# Interface chemistry of a minibinder against a Thorarchaeota nucleotide-binding protein

The starting design was a 90-residue, three-helix minibinder that lay against a nucleotide-binding protein from a Thorarchaeota archaeon, mainly through its first and third helices. All structures and effects on binding were computed rather than measured, and may be mistaken.

Target sequence: MVPQIVILDTNILTVPAQFGIDIFEETERELETNIDFVILESVMRELERKFKNSSPAEKQKFRIALDLTNRCRIEKKMDSNNKSSVDEQILEFAKLSHGVIATNDKKLIEQAVSQGLPVLFLRGKKRLQLRGIIN

Starting binder sequence: NNDYGDDDDEDDEDEEQEMLARRAVRRFLRPAFARVDAEAAKLGGRGARIAGRLRAIAAAKVLLQQDNPSIPPKYIIRYLSDARESLLAQ

Computed backbone of the complex, before any changes:
């Protein structure tokens, strides 16, 4: 059985520190299947830059997010020609992999929905919820 | 102050009923879509897959309401509509 790919954006990785939510457990509970948690290399670089540039008050949030990446697979194949934005890379990889996008960024949610791509988002500062259909 | 704890209790029950509906819809559609996709692979084409999935959503609308009388139909209909919209946007 092939696990369901879930592609994590930077701002969903900061949710555990911000709201006390285990995003891995919540994803497994919402999707009810085996999950392959994926972080694109460009998302990893973005998270590292935000950690490096963060104020002392924000450092713990990004350190927790960085520690969580150790539970994820880093996907390097989207670092391709013509320098697509991080969001564009996420949308493209979701199409190619039949993946679910996990993000709390309203703009990325709207883009995913407009393309019929399933998206997992934070609802009510309590839980992750799926919008759309898988596959 | 006009805030009372009653809103929290009602919100929790509505969220539970929404969750039950969402799970019922997904648990119905996951195997139905798998069957549709397998049939579409034999017949070839994206059009057969989309048409078959639309039929599964239509069937779910009737069957899930019959099988889940304790779930308010509005939640079942809402999540099936979400699924239909997602499929048509592909």
């Amino acid at each position: 059985m092939v696990p369901q790919i879930v592609i994590l954006d930077t701002n969903i990785l900061t949710v555990p520190a911000q709201f006390g939510i285990d995003i891995f457990e919540e994803t497994e509970r919402e999707l009810e299947t085996n999950i392959d948690f994926v972080i694109l290399e460009s998302v990893m670089r973005e998270l590292e830059r935000k950690f490096k540039n963060s104020s002392p008050a924000e450092k713990q949030k990004f350190r927790i997010a960085l520690d969580l990446t150790n539970r994820c697979r880093i996907e390097k194949k989207m670092d391709s020609n013509n320098k697509s934005s991080v969001d564009e890379q996420i949308l493209e990889f979701a199409k190619l992999s039949h993946g679910v996008i996990a993000t709390n960024d309203k703009k990325l949610i709207e883009q995913a929905v407009s393309q019929g791509l399933p998206v997992l988002f934070l609802r009510g500062k309590k839980r992750l919820q799926l919008r759309g259909i898988i596959n | 102050n006009n805030d009372y704890g009653d809103d929290d209790d009602e919100d929790d029950e509505d969220e539970e009923q929404e969750m039950l509906a969402r799970r019922a819809v997904r648990r119905f559609l996951r195997p139905a879509f798998a069957r549709v996709d397998a049939e579409a692979a034999k017949l070839g084409g994206r059009g057969a897959r989309i048409a078959g999935r639309l039929r599964a959503i239509a069937a779910a609308k009737v069957l899930l309401q019959q099988d889940n009388p304790s779930i308010p139909p509005k939640y079942i209909i809402r999540y099936l509509s979400d699924a239909r919209e997602s499929l048509l946007a592909q």

On binder helix 1, Glu15 and Glu18 formed salt bridges with target Lys126 and Arg123, while Arg22, Arg26 and Arg27 engaged the target's acidic Glu30 and Glu32. Binder Phe33 and Leu87 rested against target Ile133, and Asp82 on helix 3 paired with target Arg131.

## The charged face and the target's C-terminal segment

The first design combined the binder changes Glu15→Gln, Phe33→Leu, Arg53→Ser and Tyr79→Asn, and predicted binding moved sharply downward. The binder could not be placed reliably. Losing the charge facing target Lys126, or bulk beside target Ile133 and Asn135, may have contributed.

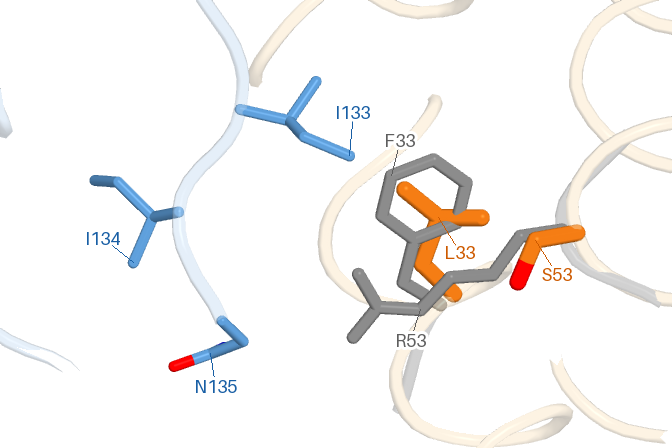
Arg53→Ser and Phe33→Leu, overlaid on the earlier pose near target Ile133, Ile134 and Asn135, with old side chains gray, new ones orange and target residues blue. Each close-up shows one of several predicted models, with close polar atoms joined by dashes; some don't hold up in repeat predictions, and the text doesn't count them.

Arg23→Gln amounted to a large downgrade in predicted binding. Arginine had sat near the like-charged target Arg29, but glutamine found no lasting partner, and binder Asp82 and Gln90 lost contacts with target Gly132 and Gly116. Any relief of repulsion was apparently outweighed.

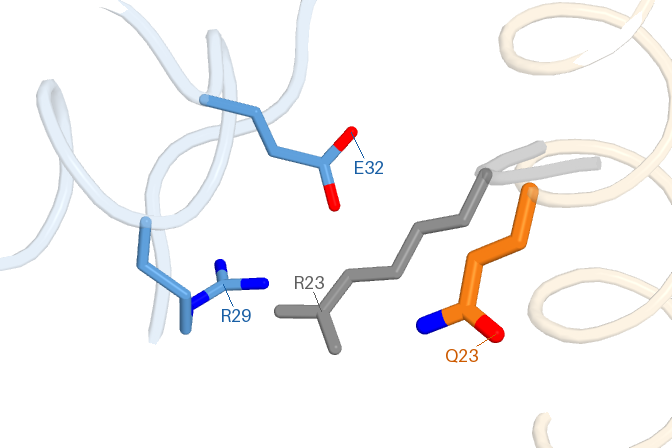
Arg23→Gln beside target Arg29 and Glu32.

In the Arg27→Tyr design, modelled binding was far weaker than in the running best. No dependable pose emerged, plausibly because a neutral ring could not replace the salt bridge to target Glu32.

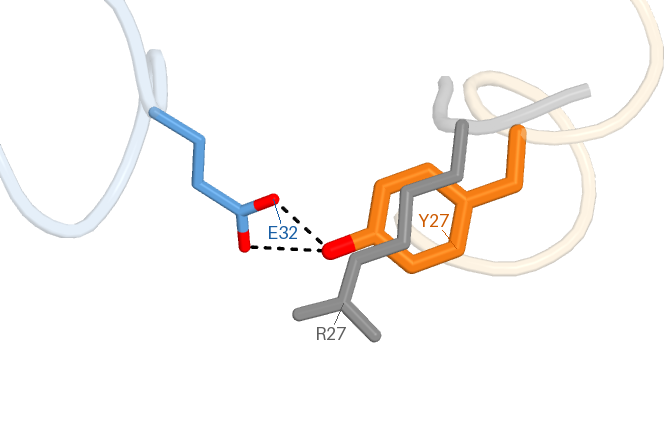
Arg27→Tyr beside target Glu32.

With Phe33→Val, Tyr79→Ala and Gln90→Ser, predicted binding deteriorated greatly. All three shortened side chains, including those resting on target Ile133 and Gly116. Lost packing was a possible cause, although the complex was too uncertain to show it.

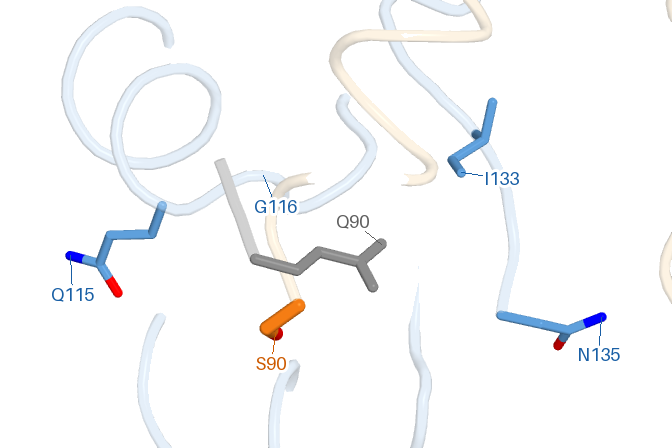
Gln90→Ser, overlaid on the earlier pose near target Gln115 and Gly116.

Tyr79→Trp was predicted to be a setback. Tyrosine had grazed target Arg123 and Gln129, and the larger ring merely brushed Gln129 and Leu130. These marginal contacts did not explain the decline.

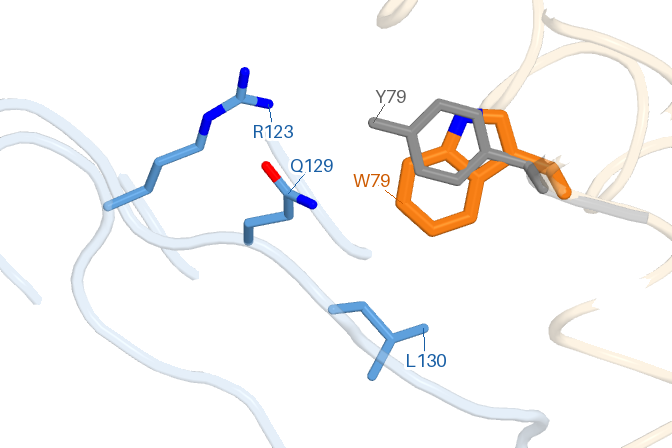
Tyr79→Trp near target Arg123, Gln129 and Leu130.

For Arg23→Val, Phe33→Val, Asp82→His and Ala89→Leu, the direction of computed binding was steeply downward. The binder's placement became uncertain. Histidine removed the negative charge paired with target Arg131, but its effect could not be separated from the others.

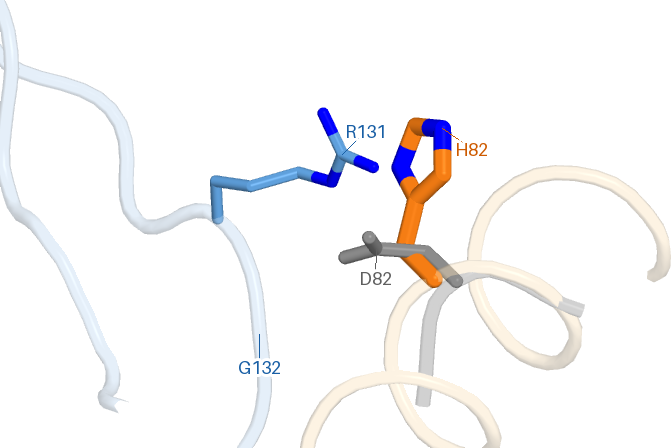
Asp82→His, overlaid on the earlier pose near target Arg131 and Gly132.

## Helix 1 and its polar partners

Together, Arg22→Lys, Arg26→Asn and Leu87→Ile represented a severe predicted downgrade. Both arginines had paired with target Glu30, and Leu87 had touched target Ile133. No reliable complex remained, perhaps because lysine offers fewer hydrogen bonds and asparagine lacks both charge and reach.

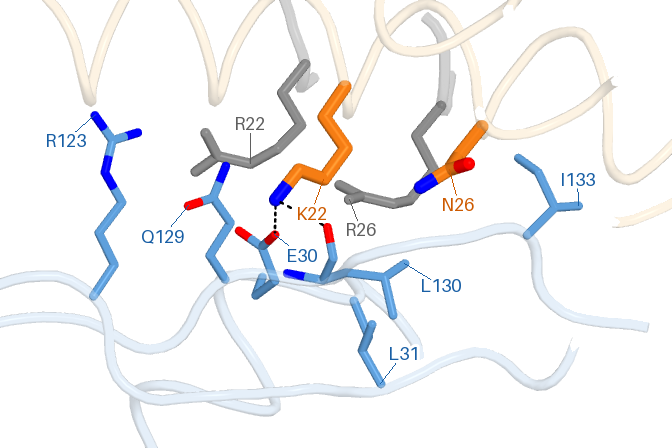
Arg22→Lys and Arg26→Asn near target Glu30, Gln129 and Leu130.

With Arg26→His alone, binding was predicted to be weaker than in the running best. Arginine had held both the side chain and backbone of target Glu30 while lying against Leu130, whereas histidine only skimmed target Ile133. The site appeared to favor a long, positively charged donor.

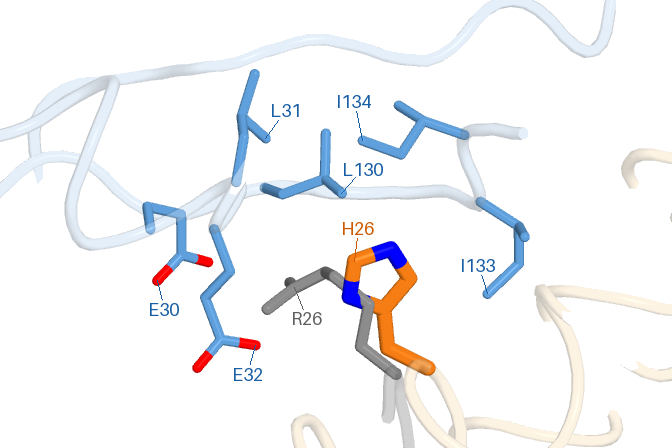
Arg26→His near target Glu30, Leu130 and Ile133.

The result for Arg30→Gln was that computed binding deteriorated. The hydrogen bond to the backbone of target Leu31 disappeared, presumably because glutamine was too short to reach it.

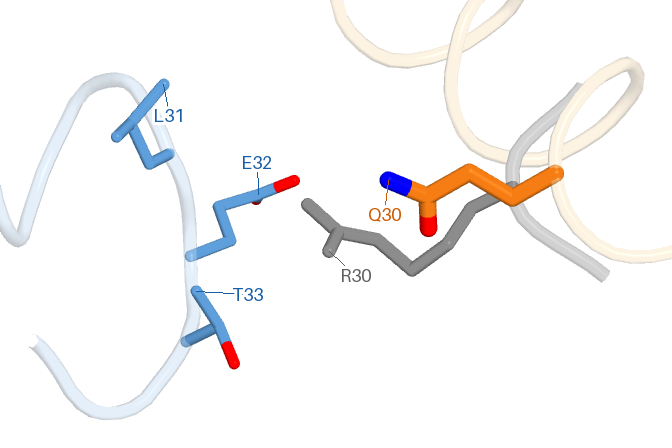
Arg30→Gln near target Leu31, Glu32 and Thr33.

The combination of Glu15→Lys, Asp82→Gly, Glu85→Asp and Gln90→Asn was expected to be a major setback. It yielded no trustworthy pose. Reversing the charge opposite target Lys126 and replacing the partner of target Arg131 with helix-weakening glycine were both possible causes.

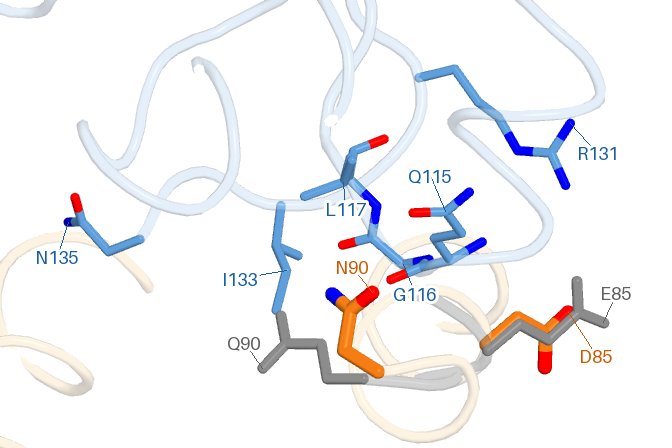
Gln90→Asn and Glu85→Asp, overlaid on the earlier pose near target Gly116 and Arg131.

Glu18→Lys, Arg26→Tyr and Arg27→Lys sent predicted binding far downward. The original residues had formed salt bridges with target Arg123, Glu30 and Glu32, respectively. Reversing one charge and removing another may explain why the binder's position was unresolved.

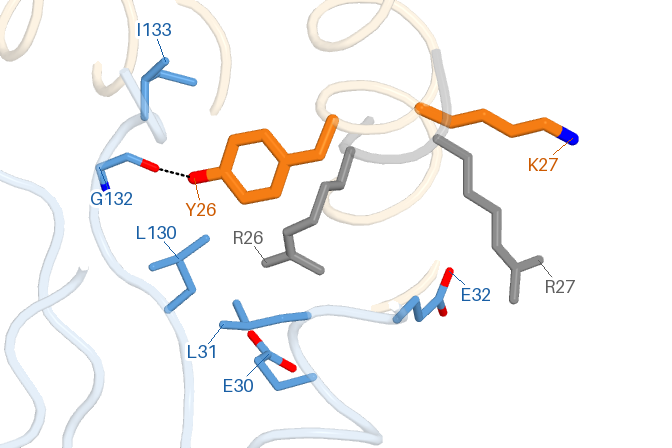
Arg26→Tyr and Arg27→Lys near target Glu30 and Glu32.

Asp12→Glu, Glu18→Arg and Tyr79→Ala were best read as a large downgrade to modelled binding. The pose was again uncertain. Binder Asp12 and Tyr79 had made only glancing contacts, so charge reversal opposite target Arg123 was a plausible cause, though it was never isolated.

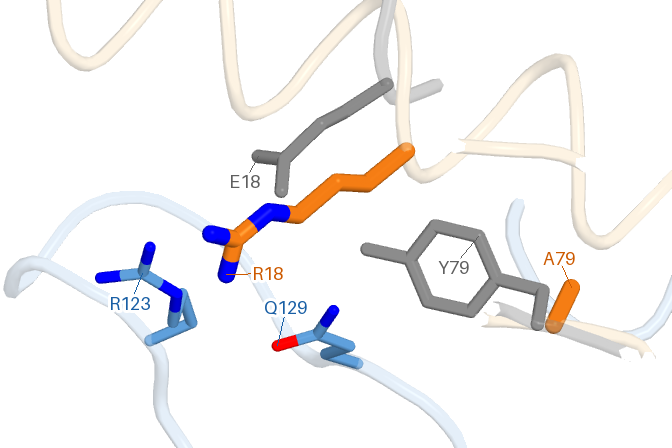
Glu18→Arg and Tyr79→Ala near target Arg123 and Gln129.

## Around target Arg29 and the neighbouring strands

In the Met19→Phe design, predicted binding was stronger than in the running best. Methionine had made no persistent contact, whereas the ring lay against target Arg29, whose flat guanidinium group and aliphatic stem suit an aromatic partner. Binder Arg23 also settled against target Glu32, although Glu15 lost its salt bridge to target Lys126 and Arg26 left target Leu130. Phe19 was carried forward.

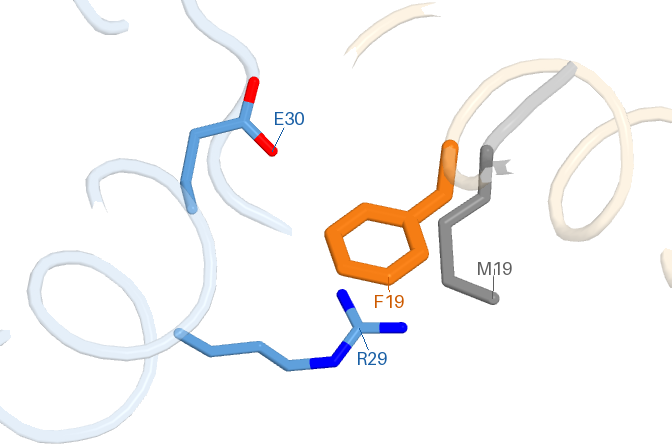
Met19→Phe beside target Arg29 and Glu30.

Phe19→Pro, Arg27→Leu, Tyr79→Gln and Gln90→His were predicted to be a serious setback. No credible pose was found. The design gave up the ring on target Arg29 and the charge facing target Glu32, and proline may also have distorted helix 1.

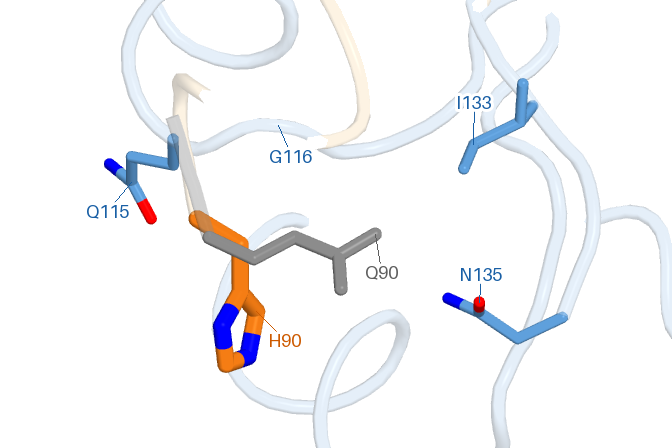
Gln90→His, overlaid on the earlier pose near target Gln115 and Gly116.

For Glu10→Leu, Leu43→Lys and Tyr79→Lys, computed binding moved upward. Where tyrosine had only brushed target Gln129, Lys79 donated hydrogen bonds to the backbone of target Leu130 and Gly132. Leu10 grazed target Arg123 and Lys43 had no stable contact, making Lys79 the likeliest contributor, though it was not tested alone. Binder Arg26 exchanged its salt bridge for packing on target Leu31 and Glu32, and Ser86 and Leu87 lost contacts with target Ile133. All three changes were retained.

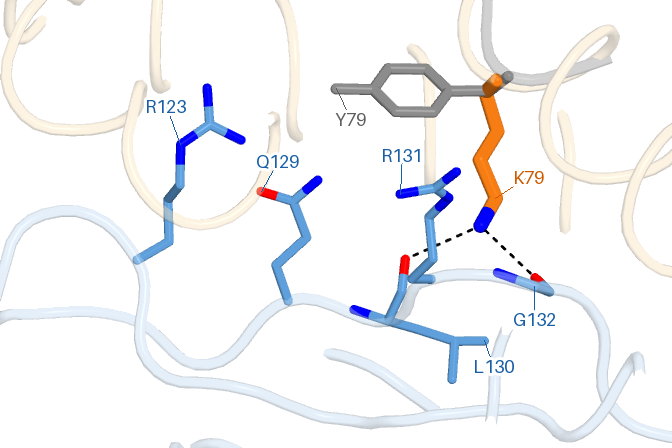
Tyr79→Lys near target Gln129, Leu130 and Gly132.

Gly5→Leu, Asp11→Ser, Glu15→Leu and Ala83→Met constituted an upgrade to predicted binding. Leu15 lay against target Arg123, Gly124 and Lys126, and Met83 turned a faint contact with target Ile133 into packing. Leu5 skimmed target Lys106 and Glu110, while Ser11 had no steady partner. In the binder's N-terminal loop, Asp3 gained hydrogen bonds to target Arg123 and Gln129, and Tyr4 to target Lys106, although binder Arg30 lost its bonds to the target backbone. Greater nonpolar burial may have helped, and all four changes entered the running best.

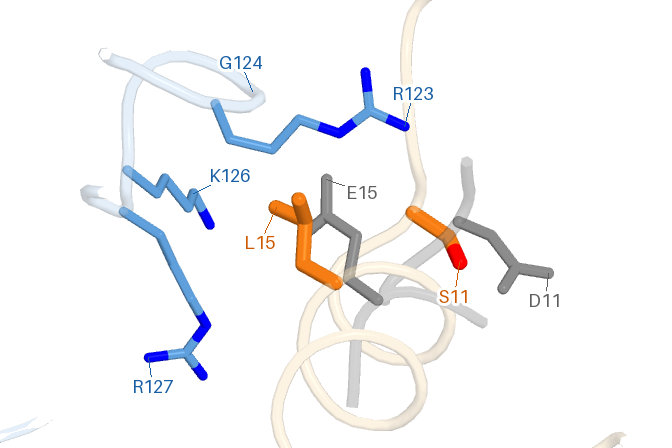
Glu15→Leu and Asp11→Ser near target Arg123, Gly124, Lys126 and Arg127.

## Helix 3 and the surroundings of target Ile133

With Arg23→Leu, Phe33→Arg and Leu87→Ala, modelled binding deteriorated sharply. In the running best, Phe33 and Leu87 both touched target Ile133, and Arg23 lay along target Glu32. The new design could not be positioned reliably, possibly because it added charge and removed bulk around a hydrophobic side chain.

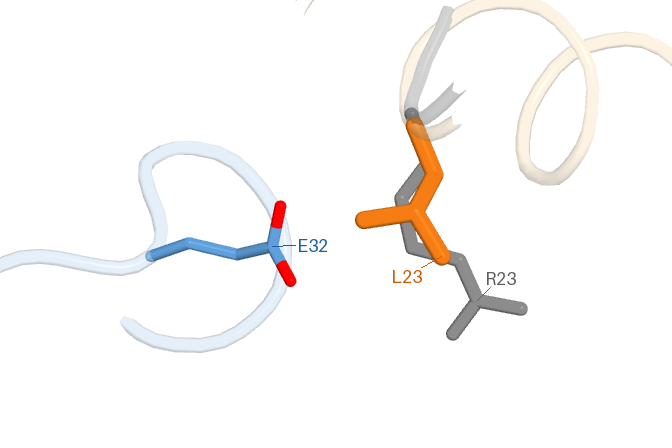
Arg23→Leu, overlaid on the earlier pose near target Glu32.

Leu15→Glu, Lys79→Pro and Ser86→Ala were expected to be a setback. Glu15 regained a salt bridge with target Lys126, and Ala86 settled on target Gly116. These gains apparently did not offset the loss of leucine's packing, lysine's bonds to the target backbone and the hydrogen bonds from binder Asp3 and Tyr4.

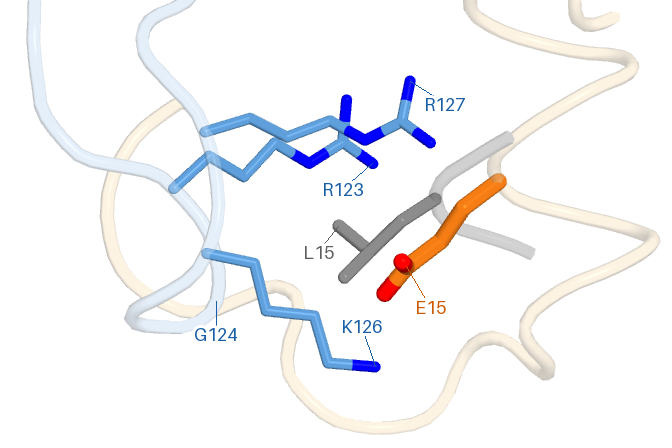
Leu15→Glu near target Arg123, Gly124 and Lys126.

Asp82→Gln moved predicted binding in neither direction appreciably. Glutamine still lay against target Arg131 but lost the salt bridge and the hydrogen bonds to target Arg131 and Gly132. Binder Asp3 and Tyr4 engaged that arginine, perhaps compensating. The change was not retained.

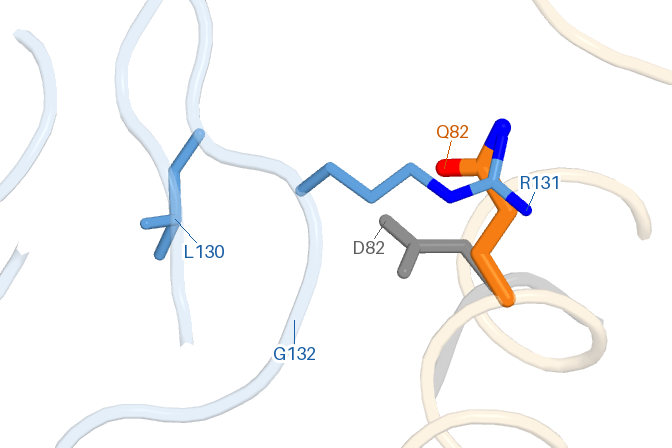
Asp82→Gln near target Leu130, Arg131 and Gly132.

## The interface as a whole

The best design overall carried Gly5→Leu, Glu10→Leu, Asp11→Ser, Glu15→Leu, Met19→Phe, Leu43→Lys, Tyr79→Lys and Ala83→Met. Its predicted binding was far better than that of the starting design, and its interface was modelled with confidence.

Final binder sequence: NNDYLDDDDLSDEDLEQEFLARRAVRRFLRPAFARVDAEAAKKGGRGARIAGRLRAIAAAKVLLQQDNPSIPPKYIIRKLSDMRESLLAQ

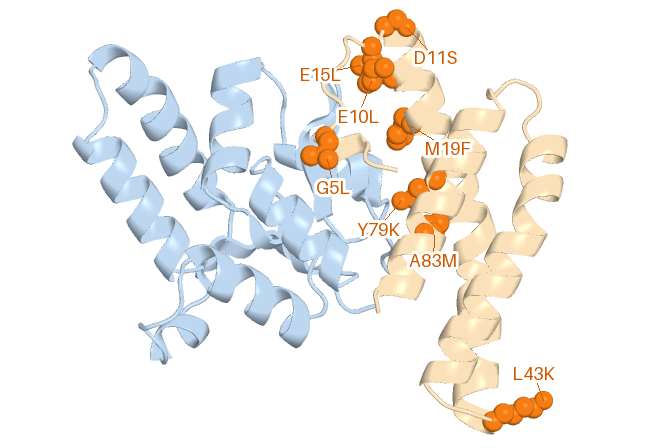
The whole final complex, with the target pale blue, the binder pale orange and side chains that differ from the start as orange spheres.

The predictions favored a binder that combined complementary charges with nonpolar packing. On helix 1, this meant arginines at positions 22, 23, 26, 27 and 30 along the target's Glu30–Glu32 stretch, an acid at 18 facing target Arg123, and an aromatic ring at 19 against target Arg29. Single changes supported positions 19, 23, 26, 27 and 30. Grouped changes suggested leucine at 15 against the target's Arg123–Lys126 segment, lysine at 79 reaching the target backbone, and hydrophobic residues at 33, 83 and 87 around target Ile133. Binder Tyr4 added packing on target Ile109, Val113 and Phe121, while the charge at position 82 appeared dispensable in the best design.

The predictions argued against shortening or neutralizing the helix 1 arginines and against tryptophan at 79. With less certainty, they also disfavored positive charges at 15 or 18, proline within the contacting helices, and smaller or charged side chains around target Ile133.